Client: The target is a DUF2384 domain-containing protein from Shewanella, possibly just one domain of it: MKNVNELDEHSLNVGLKTVLTILDKWGCASQDVAKLLLMPNYDSTRCYEAKGLSEAQIIRLSYILNIHTSLKCYFSNPDNVYGFMNMKNSNPPFYGKKPLDVLINGTEQEFEVVMNALDSLIIR

The starting nanobody, numbered sequentially along its chain, is: QVQLVESGGGLVQPGGSLRLSCVDSRSSFSIYTRNWYRQAPGKERELVAALTYRGRAKYADSVKGRFTISRDNAKNTVYLQMRDLKPEDTAVYYCNLQLPGFPALGPWGQGTQVTVSS

Folding the sequences together gives this model.
């Protein structure tokens, strides 16, 4: 019996590098990236590979990629695309917090809440 | 890691119905797109239905109007309701998970045989 498909290491490495670029453009410091990606010793001067990432870490990559895609669909101006997450937002579910801070201090549930809120912007 | 178990296959007459189930033993992550694929002998595996985390369903043209994909979050189960089955639906049916934003497909189940014959 064979499994004919697995998520390959190359695709995961591309995703990791893309997410790290996105987080840098959102204005994340190393300690923010560490919390967002569950990488407690993250240091922006080091190279990172996807090998050895847990499922939870890989899921965080997927959430960030989806959030970024929604922002790109909603905003045409790059300053808004990359700036939205770091701006205080009075609307639910942010209630005056930065969307980025909701993620940094949150669990997978907060990632899902934020992702759904942003998806609602492009679907409506 | 993730263990997917398909069930509900069997032998059915043309025009009949079956409901396939796929249980995800890990239970936890809503973000996965949940896919049903099928593979008939001597043919390539083909996508039959997909259900995104937003609840949007997509179907292969050959099954539109006859098949319905759905999910029961309480049971961590994805269903494929098959109606008006035809001999050409005969195949092993597989469920699979896919993370959005990644091109590669995630883990696969073992599959369940559906045979449509008189």
């Amino acid at each position: 019996m064979k499994n004919v498909n697995e998520l390959d290491e190359h695709s995961l490495n591309v995703g990791l590098k893309t997410v790290l670029t996105i987080l840098d453009k959102w204005g994340c410091a190393s300690q923010d990236v560490a919390k967002l990606l569950l990488m407690p010793n993250y240091d922006s001067t080091r190279c990172y590979e996807a090998k050895g990432l847990s499922e939870a870490q890989i899921i965080r990559l997927s959430y960030i990629l989806n959030i970024h895609t929604s922002l790109k669909c909603y905003f045409s101006n790059p300053d808004n695309v990359y700036g939205f997450m770091n701006m205080k937002n009075s609307n639910p579910p942010f209630y005056g917090k930065k969307p980025l801070d909701v993620l940094i201090n949150g669990t997978e549930q907060e990632f899902e809440v934020v992702m759904n809120a942003l998806d609602s912007l492009i679907i409506r | 890691q993730v263990q997917l178990v398909e069930s509900g296959g069997g032998l059915v007459q043309p025009g009949g119905s079956l409901r396939l189930s796929c249980v995800d033993s890990r239970s936890s992550f809503s973000i996965y797109t949940r896919n049903w694929y099928r593979q008939a002998p001597g043919k390539e595996r083909e996508l039959v239905a997909a259900l995104t985390y937003r609840g949007r369903a997509k179907y292969a043209d050959s099954v539109k109007g006859r098949f319905t994909i759905s999910r029961d979050n309480a049971k961590n189960t994805v269903y494929l309701q098959m109606r008006d089955l035809k001999p050409e639906d005969t195949a092993v049916y597989y469920c699979n998970l896919q993370l959005p934003g990644f091109p590669a497909l995630g883990p696969w189940g073992q599959g369940t045989q559906v045979t449509v014959s008189s």

How does it sit?

Consultant: Its loops rest against the target's helices. In CDR3, Phe102 lies among target residues including Leu12, Ile58 and Leu61. CDR1 reaches target Glu55 and Glu112, and CDR2 meets Asp119. Every structure and outcome here is computed, and none of these binders has been made or measured.

Client: Binder Ile31, in CDR1, packs against target Ser62, Tyr63 and Met115. What about Ile31 to Val?

Consultant: That design underperforms in silico, so Ile31 stays. No reliable pose emerges, but valine is a carbon shorter and may fill the space less well.

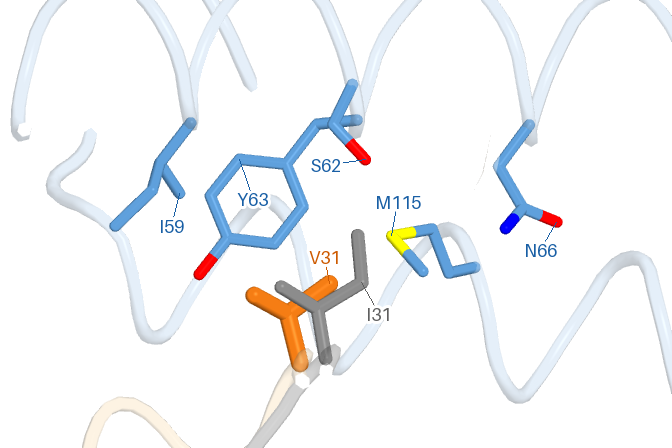
Ile31 to Val near target Ser62, Tyr63 and Met115, with the old side chain gray, the new one orange and target residues blue. The close-ups each come from a single predicted structure, whose polar contacts are dashed; only those that persist from model to model count as bonds in the text.

Client: In CDR2, Tyr53 lies against target Met115 and hydrogen-bonds to Asp119. And Tyr53 to Ser?

Consultant: Predicted binding is about the same, and the lead is unchanged. Serine only grazes Met115, which suggests the tyrosine's contacts add little.

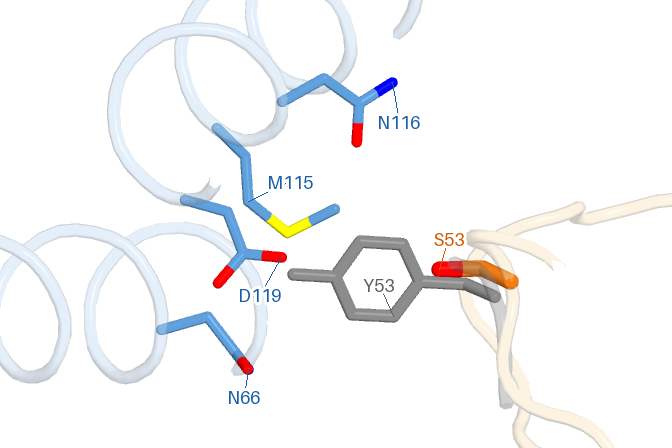
Tyr53 to Ser near target Met115 and Asp119.

Client: Arg26 in CDR1 forms a salt bridge with target Glu55. How does Arg26 to His fare?

Consultant: It performs comparably in silico and isn't adopted. Histidine makes no lasting contact with the target, so that bridge seems dispensable.

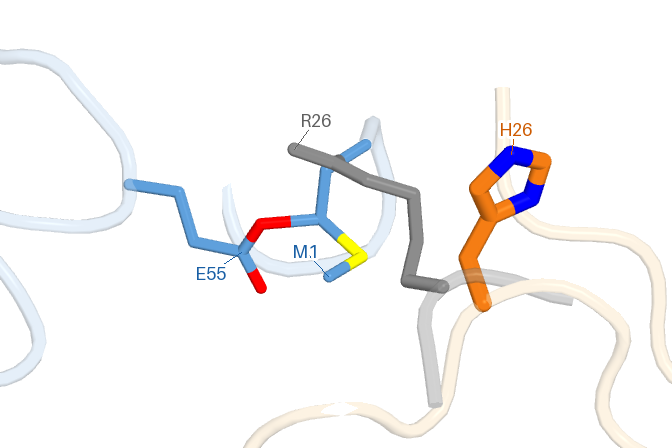
Arg26 to His near target Met1 and Glu55.

Client: Leu105 in CDR3 just brushes target Glu6 and Leu7. What happens with Leu105 to Arg?

Consultant: It outperforms the start in silico and becomes the current lead. The pose shifts, leaving arginine lightly touching target Asp8, Leu12 and Ile58. Binder Ser30 gains a backbone hydrogen bond to Glu112 and Tyr53 packs against Asp119, while Tyr32 loses its bond to Glu55. Positive charge may suit this acidic neighborhood, though such faint contacts don't establish that.

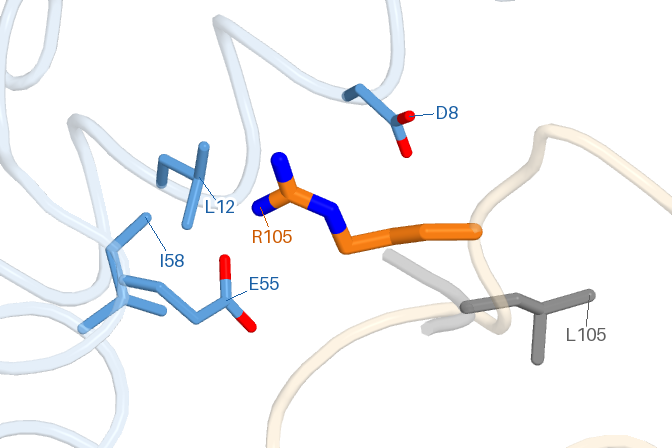
Leu105 to Arg near target Asp8, Leu12, Glu55 and Ile58, with the old binder laid onto the new pose.

Client: Ser30 in CDR1 now hydrogen-bonds to target Glu112 through both backbone and side chain. What about Ser30 to Arg?

Consultant: Predicted binding is weaker than the current lead's, so serine remains. Arginine forms a salt bridge with Glu112, but the hydrogen bonds go and the pose moves. Binder Tyr32 regains Glu55 and Trp108 meets target Asn5, while Tyr53 stops packing against Asp119. The new bridge apparently doesn't repay the rearrangement.

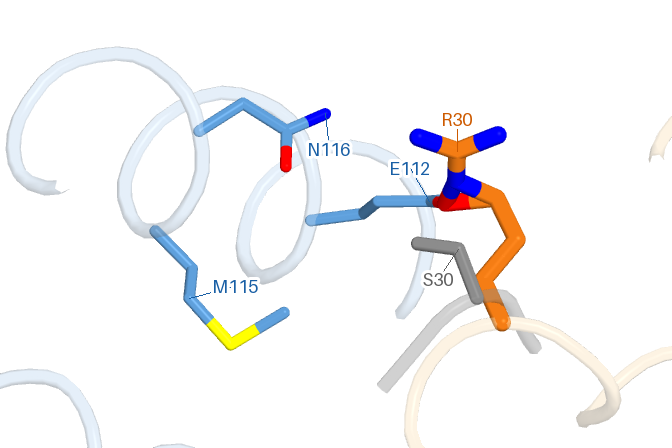
Ser30 to Arg near target Glu112, Met115 and Asn116.

Client: And Ser30 to Asp, replacing that same partner of Glu112?

Consultant: It underperforms in silico and is dropped. The pose is too uncertain to read, though repulsion between aspartate and the target's glutamate is plausible.

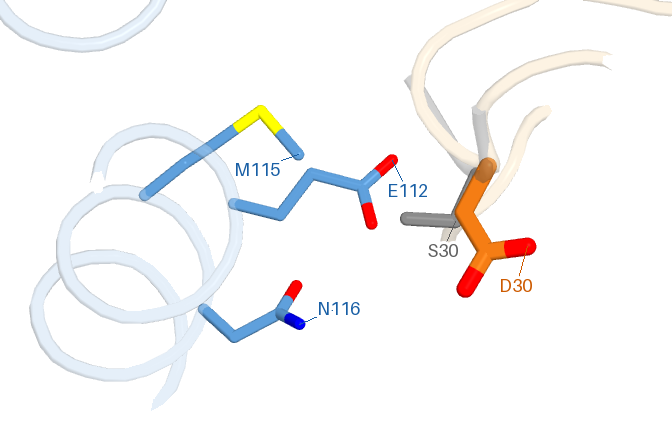
Ser30 to Asp near target Glu112 and Asn116.

Client: Phe102 in CDR3 nestles among target Ser11, Leu12, Gly15, Leu61, Ser62 and Leu65. What does Phe102 to Gln do?

Consultant: Predicted binding is far weaker, and phenylalanine stays. There is no dependable pose. A flexible polar amide is probably a poor substitute for a broad ring in this largely hydrophobic pocket.

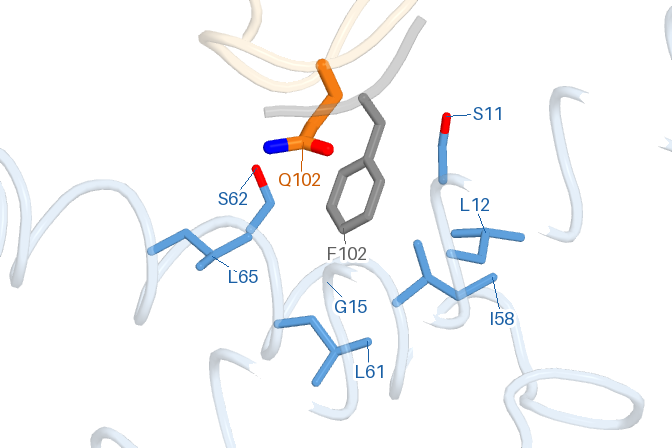
Phe102 to Gln near target Leu12, Gly15, Leu61 and Leu65, with the variant laid onto the earlier design's pose.

Client: Binder Arg105 only skims target Asp8, Leu12 and Ile58. How about Arg105 to Asn?

Consultant: This design underperforms the current lead in silico, so arginine is kept. Asparagine settles against target Glu6 in a shifted pose. Binder Arg26 bridges to Glu55, but Ser30 loses its backbone bond to Glu112 and Arg54 its bond to Ser70. Arginine's charge or reach may help position the whole binder.

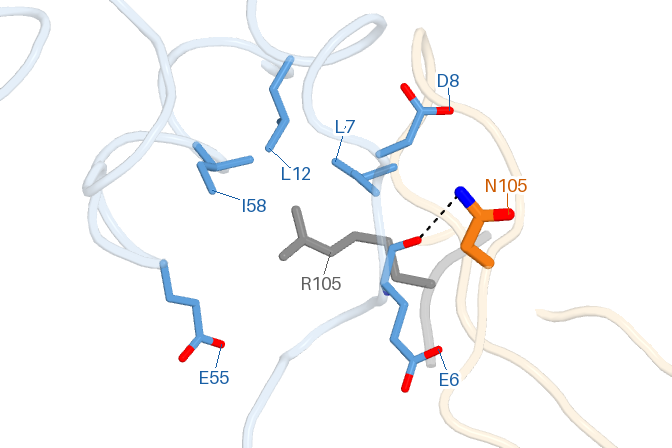
Arg105 to Asn near target Glu6, Asp8 and Glu55.

Client: Arg54 in CDR2 hydrogen-bonds to target Ser70 and both packs and forms a salt bridge with Asp119. What of Arg54 to Leu?

Consultant: Weaker predicted binding rules that mutation out. Leucine rests against target Asn116 and Asp119 but can make neither polar interaction, which likely explains the cost. The pose also shifts: binder Pro100 meets Asn66, while Tyr53 lets go of Asp119 and Ser30 loses its backbone bond.

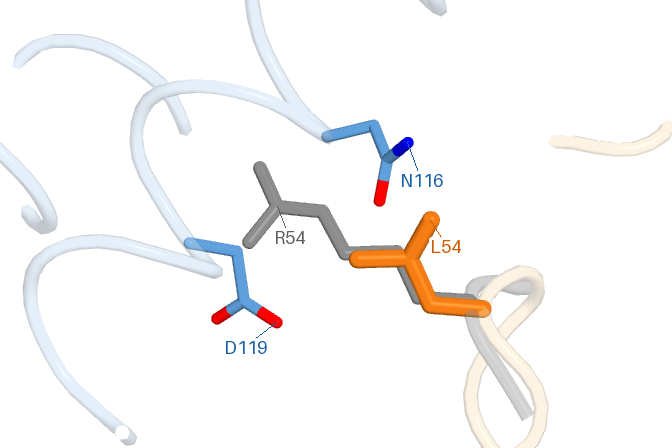
Arg54 to Leu near target Asn116 and Asp119, with the old binder laid onto the new pose.

Client: The backbone of Pro100, in CDR3, hydrogen-bonds to target Ser62. And Pro100 to Asn?

Consultant: It underperforms in silico, leaving proline in place. Asparagine keeps that bond and adds contact with target Asn66, while binder Arg54 stops packing against Asp119. The contacts don't clearly explain the decline; proline's rigidity may help shape the loop.

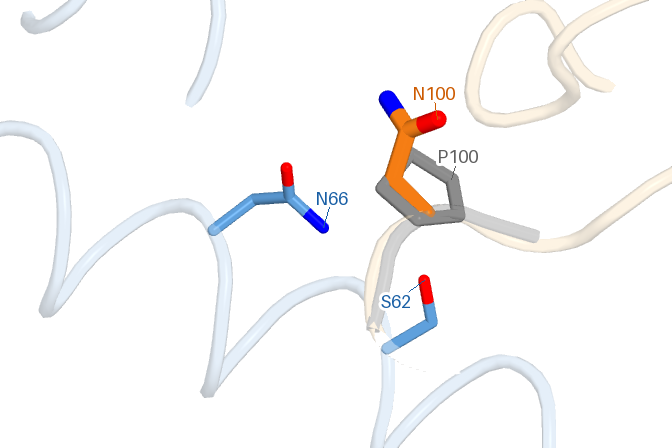
Pro100 to Asn near target Ser62 and Asn66.

Client: In the current lead, Tyr53 hydrogen-bonds to target Asn66 and Asp119 and packs against Met115 and Asp119. What about Tyr53 to Arg?

Consultant: Predicted binding is stronger, making this the current lead. Arginine retains the Met115 contact, hydrogen-bonds to target Asn116 and forms a salt bridge with Asp119. Elsewhere, binder Arg105 gains a bridge to Glu55, and Arg54 no longer packs against Asp119. Since serine roughly matched tyrosine, the gain probably comes from a long side chain bringing positive charge to the aspartate.

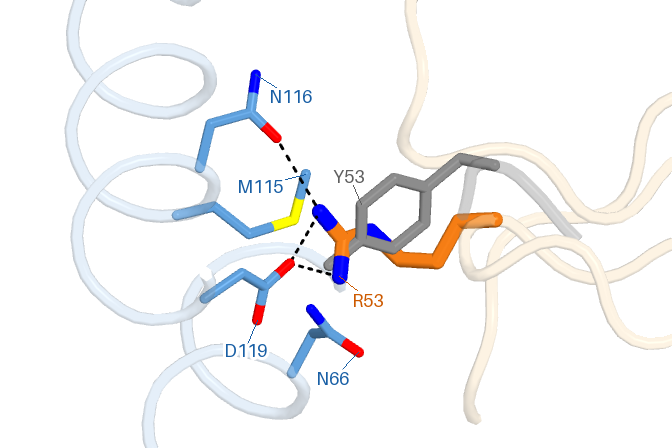
Tyr53 to Arg near target Met115, Asn116 and Asp119.

Client: Gly101 in CDR3 has no consistent contact with the target. How does Gly101 to Phe do?

Consultant: It outperforms the current lead in silico and takes its place. The ring lies against target Leu65 and Asn66, and binder Arg53 now packs against Asn66 too. It likely covers surface that glycine left bare, extending the hydrophobic contact beside Phe102.

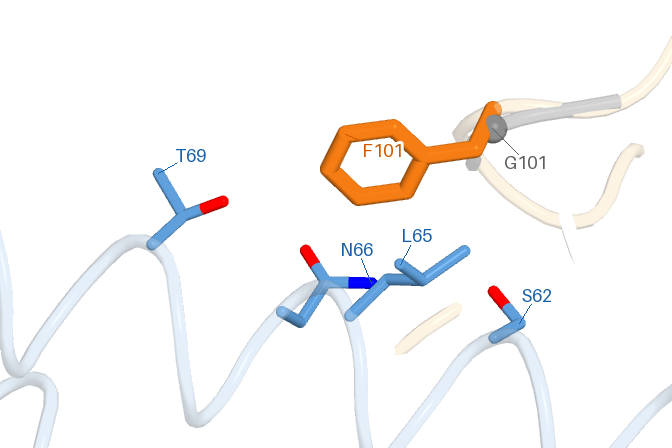
Gly101 to Phe near target Leu65 and Asn66.

Client: Binder Phe102 now touches target Ser11, Leu12, Gly15, Ile58, Leu61 and Ser62. What about Phe102 to Leu?

Consultant: It underperforms by a wide margin in silico and is discarded. Leucine holds only Leu12, although binder Pro103 picks up target Asp8. Taken with the glutamine result, this suggests the pocket needs the ring's size and shape as well as hydrophobicity.

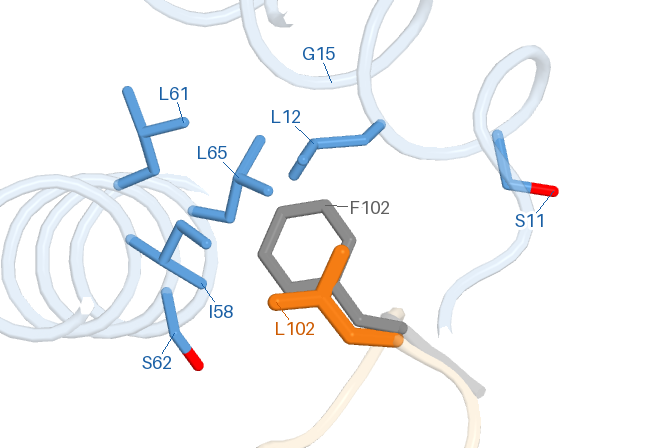
Phe102 to Leu near target Leu12, Gly15, Ile58 and Leu61.

Client: Binder Ser30 has its bonds to target Glu112 and now also one to Asn116. What does Ser30 to Arg do in this lead?

Consultant: Here predicted binding is essentially unchanged, and serine stays. Arginine loses the side-chain bonds but keeps the backbone bond to Glu112. That bond was lost when the same mutation did worse, so it may matter more than serine's hydroxyl.

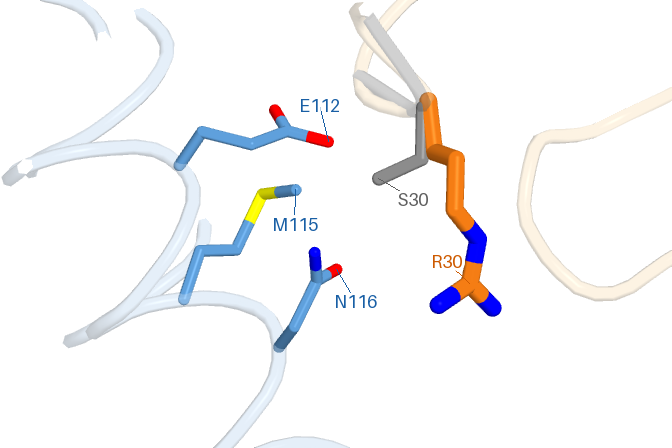
Ser30 to Arg near target Glu112 and Asn116.

Client: Binder Arg105 now packs against target Asp8 and forms salt bridges with Asp8 and Glu55. And Arg105 to Ile?

Consultant: Much weaker binding is predicted, so the lead stands. Isoleucine touches only target Val4, and binder Pro103 loses Ser11. Leucine, asparagine and isoleucine all trail arginine, which points to a need for a long, positive side chain between these acids.

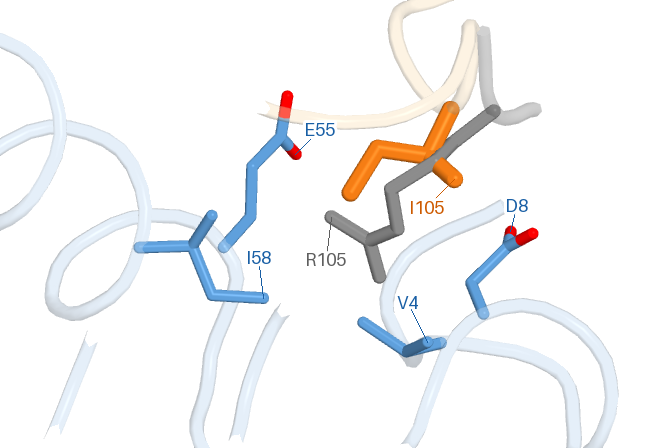
Arg105 to Ile near target Val4, Asp8 and Glu55.

Client: Tyr32 in CDR1 makes only glancing contact with target Ile59. How about Tyr32 to Trp?

Consultant: It is about level with the current lead in silico and isn't carried forward. The larger ring packs against Ile59, binder Arg26 takes over the Glu55 bridge from Arg105, and Pro103 meets Asp8. The gains and the loss may cancel.

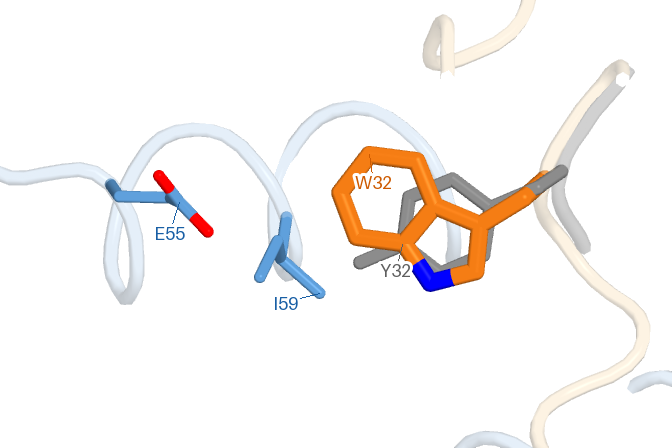
Tyr32 to Trp near target Glu55 and Ile59.

Client: Which design comes out best overall?

Consultant: The one combining Leu105 to Arg, Tyr53 to Arg and Gly101 to Phe. Its predicted binding is far stronger than the start's, and its interface is modelled with confidence. Its sequence is: QVQLVESGGGLVQPGGSLRLSCVDSRSSFSIYTRNWYRQAPGKERELVAALTRRGRAKYADSVKGRFTISRDNAKNTVYLQMRDLKPEDTAVYYCNLQLPFFPARGPWGQGTQVTVSS

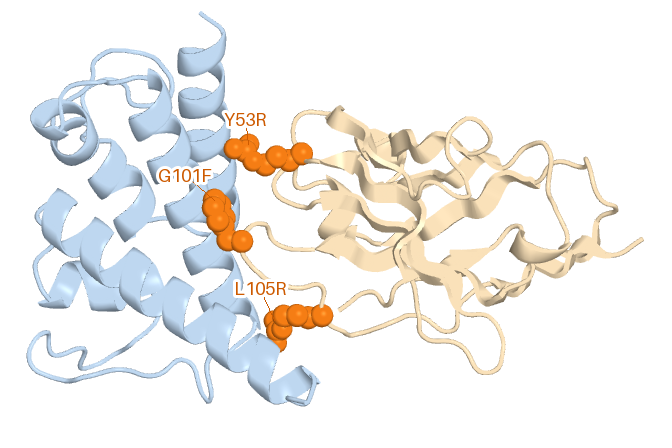
The whole final complex, with the target pale blue, the binder pale orange and the side chains that differ from the start as orange spheres.

Client: What does this target want from a binder?

Consultant: The predictions favor a hydrophobic core flanked by positive charge. Binder Phe102 fills the pocket around target Leu12, Gly15, Ile58 and Leu61, Phe101 covers Leu65 and Asn66, and Ile31 fits against Tyr63 and Met115. On the flanks, binder Arg53 and Arg54 pair with target Asp119, and Arg105 with Asp8 and Glu55. Pro100 and Ser30 supply backbone bonds to target Ser62 and Glu112. Binder positions 26 and 32 look more tolerant.

The predictions argue against smaller or polar replacements for Phe102, shortening Ile31, replacing Pro100 with asparagine, uncharged residues at 54 or 105, and an acid at 30. Nor does arginine help beside every target acid: facing Glu112, it at best matches serine.